Tuning a minibinder against a bacterial DUF1569 protein

The target was a bacterial DUF1569 domain-containing protein: MKNLFLENDLNYTKERIHKLTPETKGLWGKMQVSQMLAHCNVAYEMTYENKRPKPNAFKKFLLKTFVKKAVVGPKPYQKNGRTAPEFIIDSSKNFEEEKSRLLSYLDKTMHLGEAHFNNKESHSFGKLTSKEWNVMFSKHLDHHLNQFGV

The starting design was a 91-residue minibinder: QSPLGRYLSGAQLSALAWALGMPPPSDEPSEPVDWSDPELLAYIREALEARALEPDEDEEDRRERELAERALDALEAEVAEERRRREEREQ

The site had two parts. A helical stretch of the target offered hydrophobic Phe58, Phe61, Leu62 and Phe66, alongside Lys60 and Lys64, to the binder's three helices. The binder loop after helix 1 ran across a more polar surface, including target His39, Tyr77, Arg82 and Thr83. All structures and binding outcomes here were computed, not measured. Mutations always refer to the binder.

1. Alanine 68 to methionine changed a helix 3 residue that sat against target Phe58 and Phe61. Predicted binding went down sharply from the starting design, and the complex could not be modelled reliably. Methionine was probably too large for the space beside the two rings.

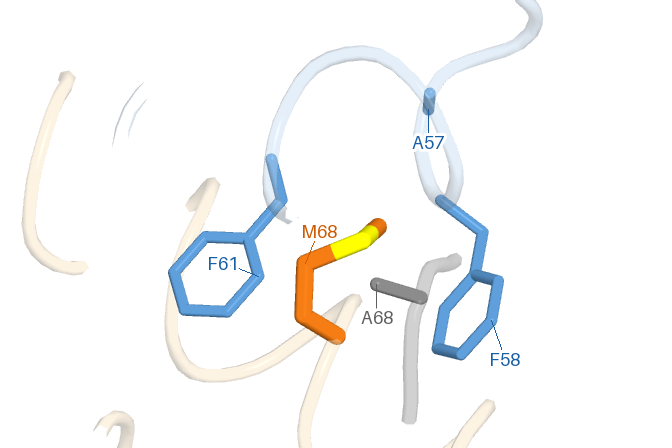
Alanine 68 to methionine, with the old side chain gray, the new one orange, and target Ala57, Phe58 and Phe61 blue. Only one of the repeated predictions is pictured each time, with dashes for its possible hydrogen bonds; the discussion ignores those that don't recur across predictions.

2. This variant combined glutamate 28 to methionine, glutamate 60 to aspartate and glutamate 64 to leucine. The loop's Glu28 had shared a backbone hydrogen bond with target Thr83. In helix 3, Glu60 had no steady partner, while Glu64 touched target Ala57 and Lys60 and formed a salt bridge with Lys64. Predicted affinity trailed the running best by far, with no dependable pose. Removing the salt bridge may have contributed.

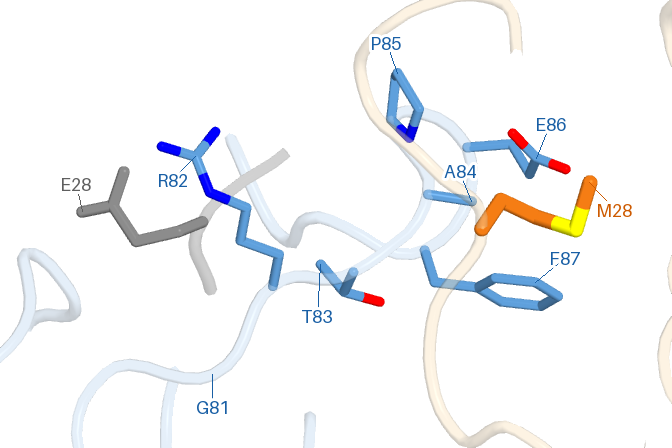
Glutamate 28 to methionine, overlaid on the earlier pose near target Arg82, Thr83 and Ala84.

3. Alanine 19 to tyrosine, proline 24 to threonine and leucine 72 to tryptophan came together. Ala19 in helix 1 had grazed target Lys59, and Leu72 in helix 3 had met target Phe58. The loop's Pro24 lay against target Thr83 and Phe87, its backbone hydrogen-bonded to His39 and His140. With these mutations, expected affinity fell steeply. No clear binding mode emerged, perhaps because two bulky rings crowded the interface.

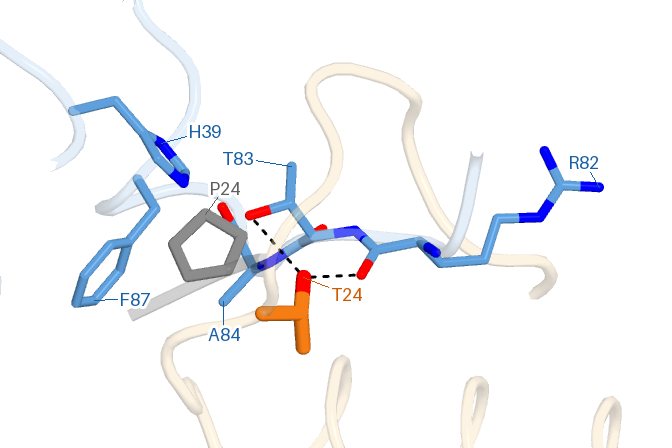
Proline 24 to threonine beside target His39, Thr83 and Phe87.

4. The loop received glycine 21 to isoleucine, proline 25 to leucine and glutamate 28 to serine. Gly21 had brushed target Met46, Phe87, His123 and Ser124. Pro25 had rested on target Tyr77 with backbone bonds to His143 and His144, and Glu28 had bonded to target Thr83. The result was roughly parity in predicted affinity, and the variant was set aside. Ile21 reached target Leu63 in place of binder Met22, while Leu25 and Ser28 had no steady partners. The contacts did not explain why those losses cost so little.

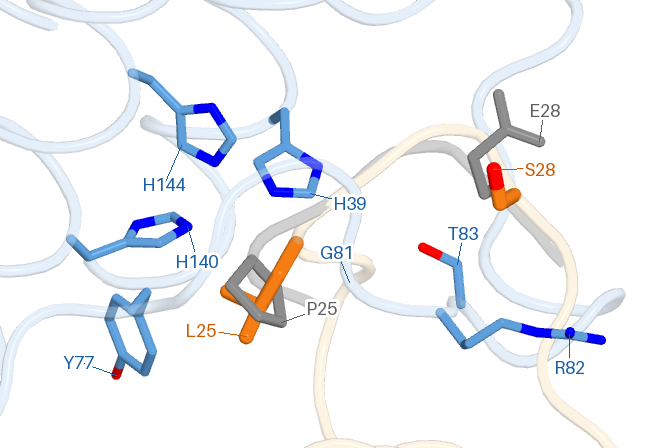
Proline 25 to leucine and glutamate 28 to serine near target Tyr77, Thr83 and His144.

5. Next came leucine 13 to methionine, glutamate 28 to asparagine and isoleucine 44 to asparagine. Leu13 in helix 1 had skimmed target Phe66, Glu28 had bonded to target Thr83, and Ile44 in helix 2 had covered target Phe58 and Leu62. Modelled binding went far down, leaving the pose uncertain. Placing polar asparagine 44 against a hydrophobic patch was a plausible cause.

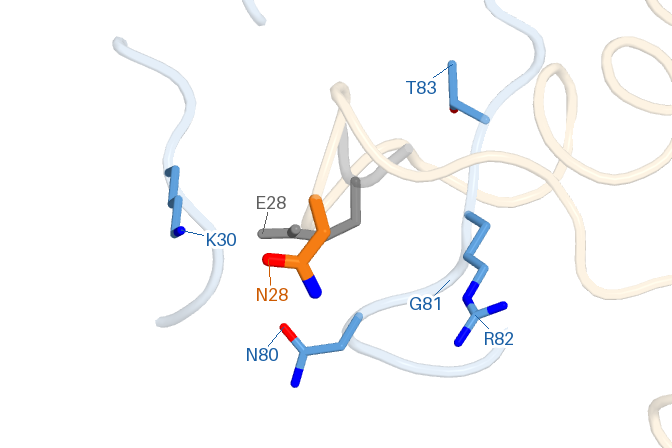
Glutamate 28 to asparagine near target Lys30, Arg82 and Thr83.

6. Proline 24 to methionine replaced the loop residue lying against target Thr83 and Phe87. Predicted affinity exceeded that of the starting design, making this the running best. Met24 packed against target Tyr77 and Thr83, and its backbone bonded to His39 and Thr83. Binder Trp18 also gained contact with target Pro85, and binder Pro25 with target His144. A longer hydrophobic side chain and a freer backbone probably improved the loop's fit.

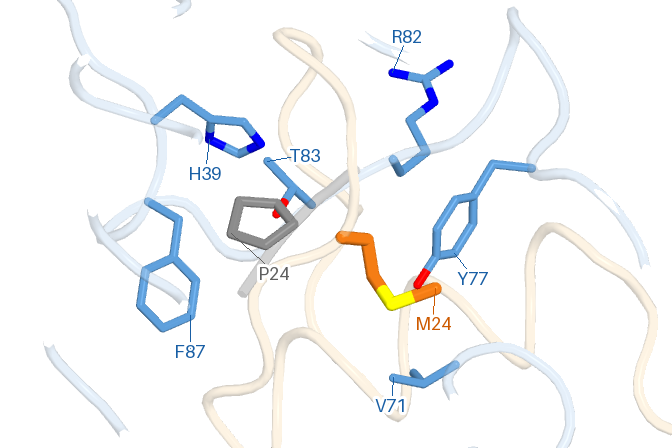
Proline 24 to methionine among target His39, Tyr77 and Thr83.

7. Leucine 48 to phenylalanine altered a helix 2 contact with target Phe61. Expected affinity held about level, so the mutation was not kept. Phe48 touched both target Phe58 and Phe61, but binder Ala47 and Ala68 each lost hold of one of those rings, while binder Arg65 gained one. The gains and losses may have cancelled.

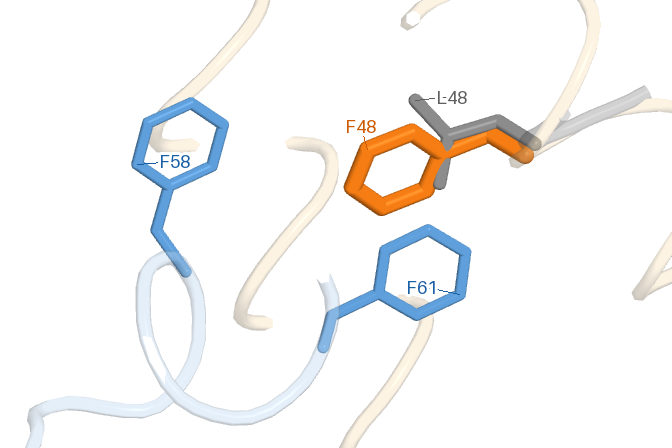
Leucine 48 to phenylalanine beside target Phe58 and Phe61.

8. Leucine 13 to alanine, arginine 51 to lysine and alanine 71 to glutamate changed each helix. The old residues had touched target Phe66 (lightly), Phe61 and Phe58, respectively. The prediction was near parity, and the running best stood. Ala13 had no lasting contact, while Lys51 and Glu71 kept their aromatic partners, presumably through the hydrocarbon parts of their side chains.

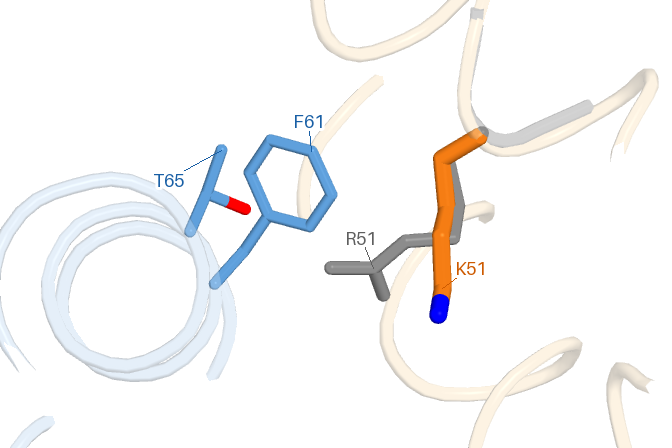
Arginine 51 to lysine beside target Phe61 and Thr65.

9. Leucine 8 to phenylalanine changed a residue in the opening loop that leaned on target Phe66. Predicted binding stayed about the same, and leucine was retained. Phe8 made no steady contact, but binder Leu4 met target Phe66 and binder Ser14 bonded to the backbone of target Arg82, possibly compensating.

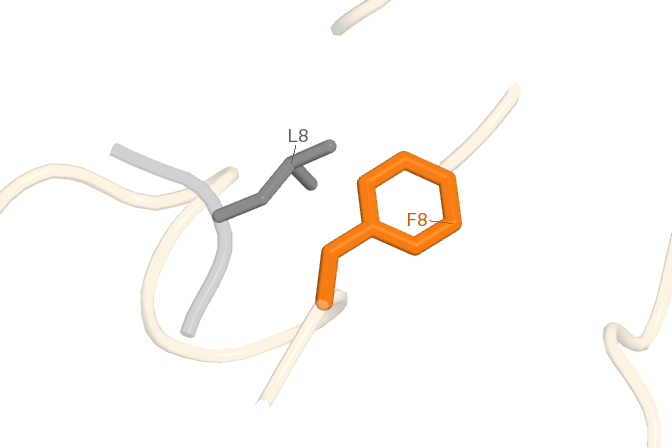
Leucine 8 to phenylalanine, with the old binder overlaid on the new pose and no target residue close enough to draw.

10. This variant carried serine 14 to tryptophan, proline 29 to asparagine and isoleucine 44 to leucine. Ser14 in helix 1 had just reached target Arg82. The loop's Pro29 had a backbone bond to that arginine and touched target Pro85 and Ile88, while Ile44 covered target Phe58 and Leu62. Computed affinity lagged far behind the running best. Without a trustworthy pose, tryptophan's bulk, a looser loop and altered packing all remained possible causes.

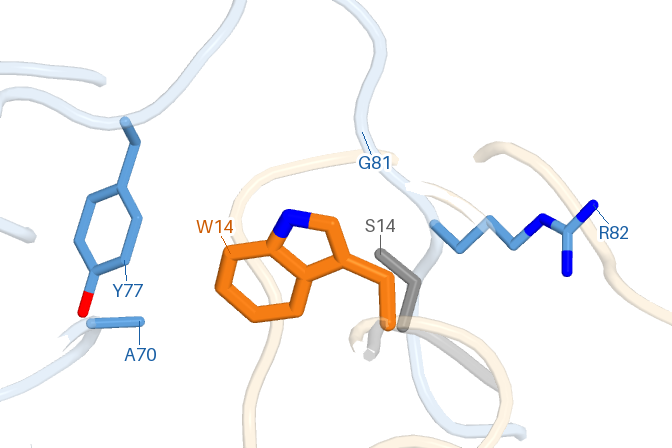
Serine 14 to tryptophan near target Ala70, Tyr77 and Arg82.

11. Glutamate 28 to proline joined glutamate 64 to glutamine and alanine 68 to glutamine. In the running best, Glu28 formed salt bridges with target Lys30 and Arg82 and a backbone bond with Thr83. Glu64 paired with target Lys60 and Lys64, and Ala68 abutted target Phe58 and Phe61. Predicted affinity fell heavily, and the binder could not be placed with confidence. Lost charge pairing or crowding at position 68, as suspected with methionine, could have been responsible.

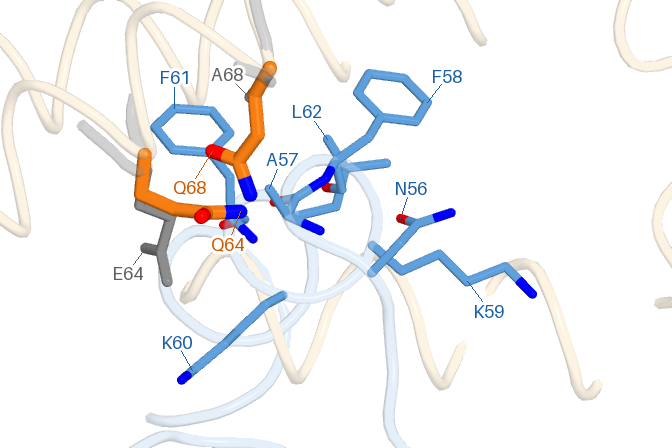
Glutamate 64 to glutamine and alanine 68 to glutamine, overlaid on the earlier pose near target Phe58, Lys60 and Phe61.

12. Tyrosine 7 to glutamate and tryptophan 18 to alanine accompanied leucine 48 to phenylalanine. Tyr7 in the opening loop had no regular partner, Trp18 in helix 1 lay on target Ala84 and Pro85, and Leu48 met target Phe61. The variant gave a predicted affinity gain and became the running best. Glu7 stayed unengaged, Ala18 kept only target Ala84, and Phe48 spanned target Phe58 and Phe61. Since Phe48 alone had been neutral, the gain probably required at least one companion mutation, though the contacts did not show why.

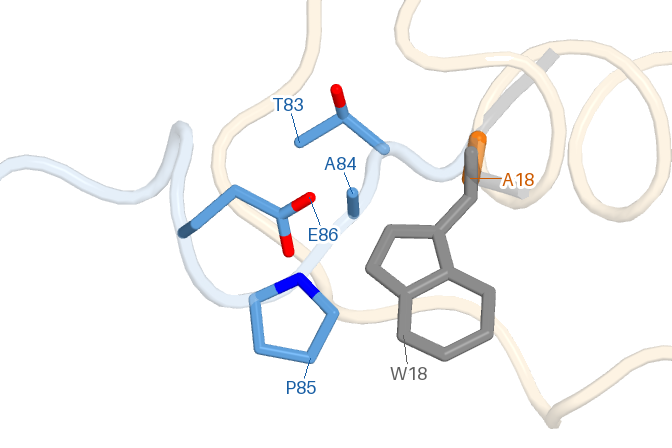
Tryptophan 18 to alanine beside target Ala84 and Pro85.

13. Alanine 47 to glutamate, phenylalanine 48 to valine and glutamate 64 to tyrosine followed. In helix 2, Ala47 had touched target Phe66, and Phe48 target Phe58 and Phe61. Glu64 had paired with target Lys60 and Lys64. Modelled binding went down. Glu47 met target Thr65 and Phe66, Val48 kept only target Phe61, and Tyr64 touched target Ala57 and hydrogen-bonded to Lys60. Lost salt bridges and thinner coverage of target Phe58 may have hurt, as may binder Glu60 approaching the like-charged target Glu121.

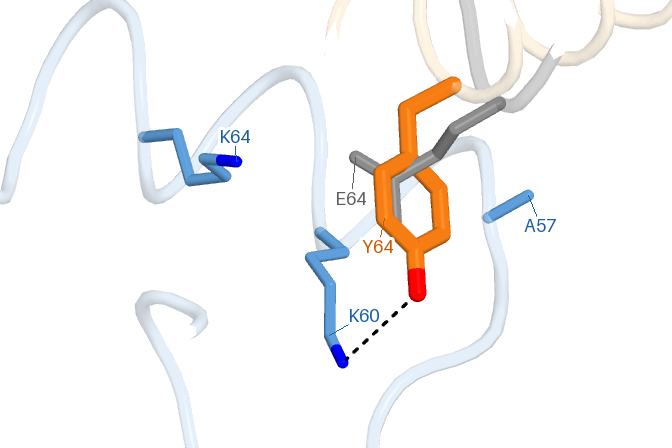
Glutamate 64 to tyrosine near target Ala57, Lys60 and Lys64.

14. This variant combined aspartate 27 to leucine, leucine 53 to alanine and leucine 67 to glutamate. The loop's Asp27 had lain along target Gly29, Lys30 and Met31, hydrogen-bonding to the backbone there. Leu53 in helix 2 had no steady contact, and Leu67 in helix 3 grazed target Ala57. Predicted affinity surpassed the running best, and all three mutations were carried forward. Leu27 now lay against target Gln78 and Asn80, Glu67 against target Ala57, and Ala53 remained free. Binder Pro23 gained target His39 and binder Ala18 moved to target Phe87, suggesting that the loop region had found a better seat.

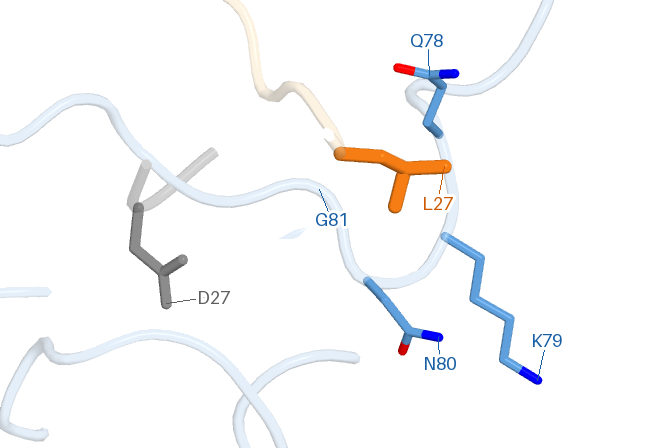
Aspartate 27 to leucine near target Gln78 and Asn80, with the old binder overlaid on the new pose.

15. Leucine 27 to aspartate came with glutamate 64 to tyrosine and glutamate 67 to isoleucine. Leu27 had touched target Gln78 and Asn80, Glu64 target Lys60 and Lys64, and Glu67 target Ala57. With these in the binder, expected affinity fell. Asp27 returned to target Gly29, Lys30 and Met31, while Ile67 rested on target Ala57 and Tyr64 scarcely reached it. The loop's return, the missing salt bridges or both could have explained the drop.

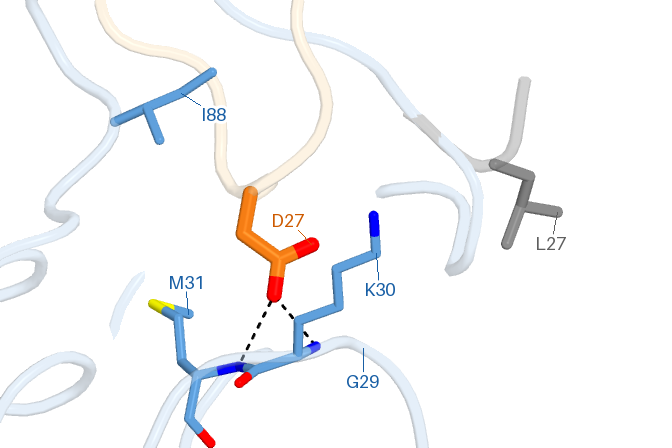
Leucine 27 to aspartate near target Gly29, Lys30 and Met31, with the old binder overlaid on the new pose.

The best design was variant 14, which also carried the mutations of variants 6 and 12. It had a confidently modelled interface and was predicted to bind far better than the start: QSPLGRELSGAQLSALAAALGMPMPSLEPSEPVDWSDPELLAYIREAFEARAAEPDEDEEDRREREEAERALDALEAEVAEERRRREEREQ

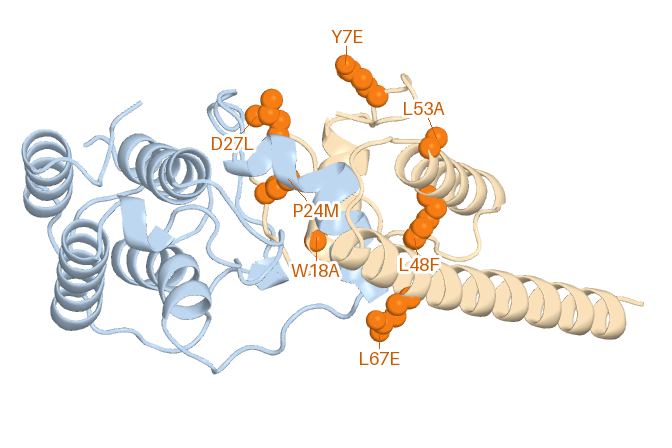
The final complex, with the target pale blue, the binder pale orange and the mutated side chains as orange spheres.

The predictions favored hydrophobic cover for the target's helical stretch: binder Leu16 and Tyr43 on target Phe66, binder Leu20 and Ile44 on target Leu62, and binder Phe48 across target Phe58 and Phe61. Beside those rings, they favored a small alanine at binder position 68, with an acidic Glu64 facing target Lys60 and Lys64. In the binder loop, a flexible, hydrophobic Met24 against target Tyr77 was the only gain traced to a single mutation. Binder Ala18 and Leu27 were favored as parts of combinations, while positions 8, 13, 51 and 71 tolerated some change.

The clearest thing to avoid was bulk at binder position 68. Every variant replacing binder Glu64 or Ile44 also lost predicted affinity, although other mutations always came along.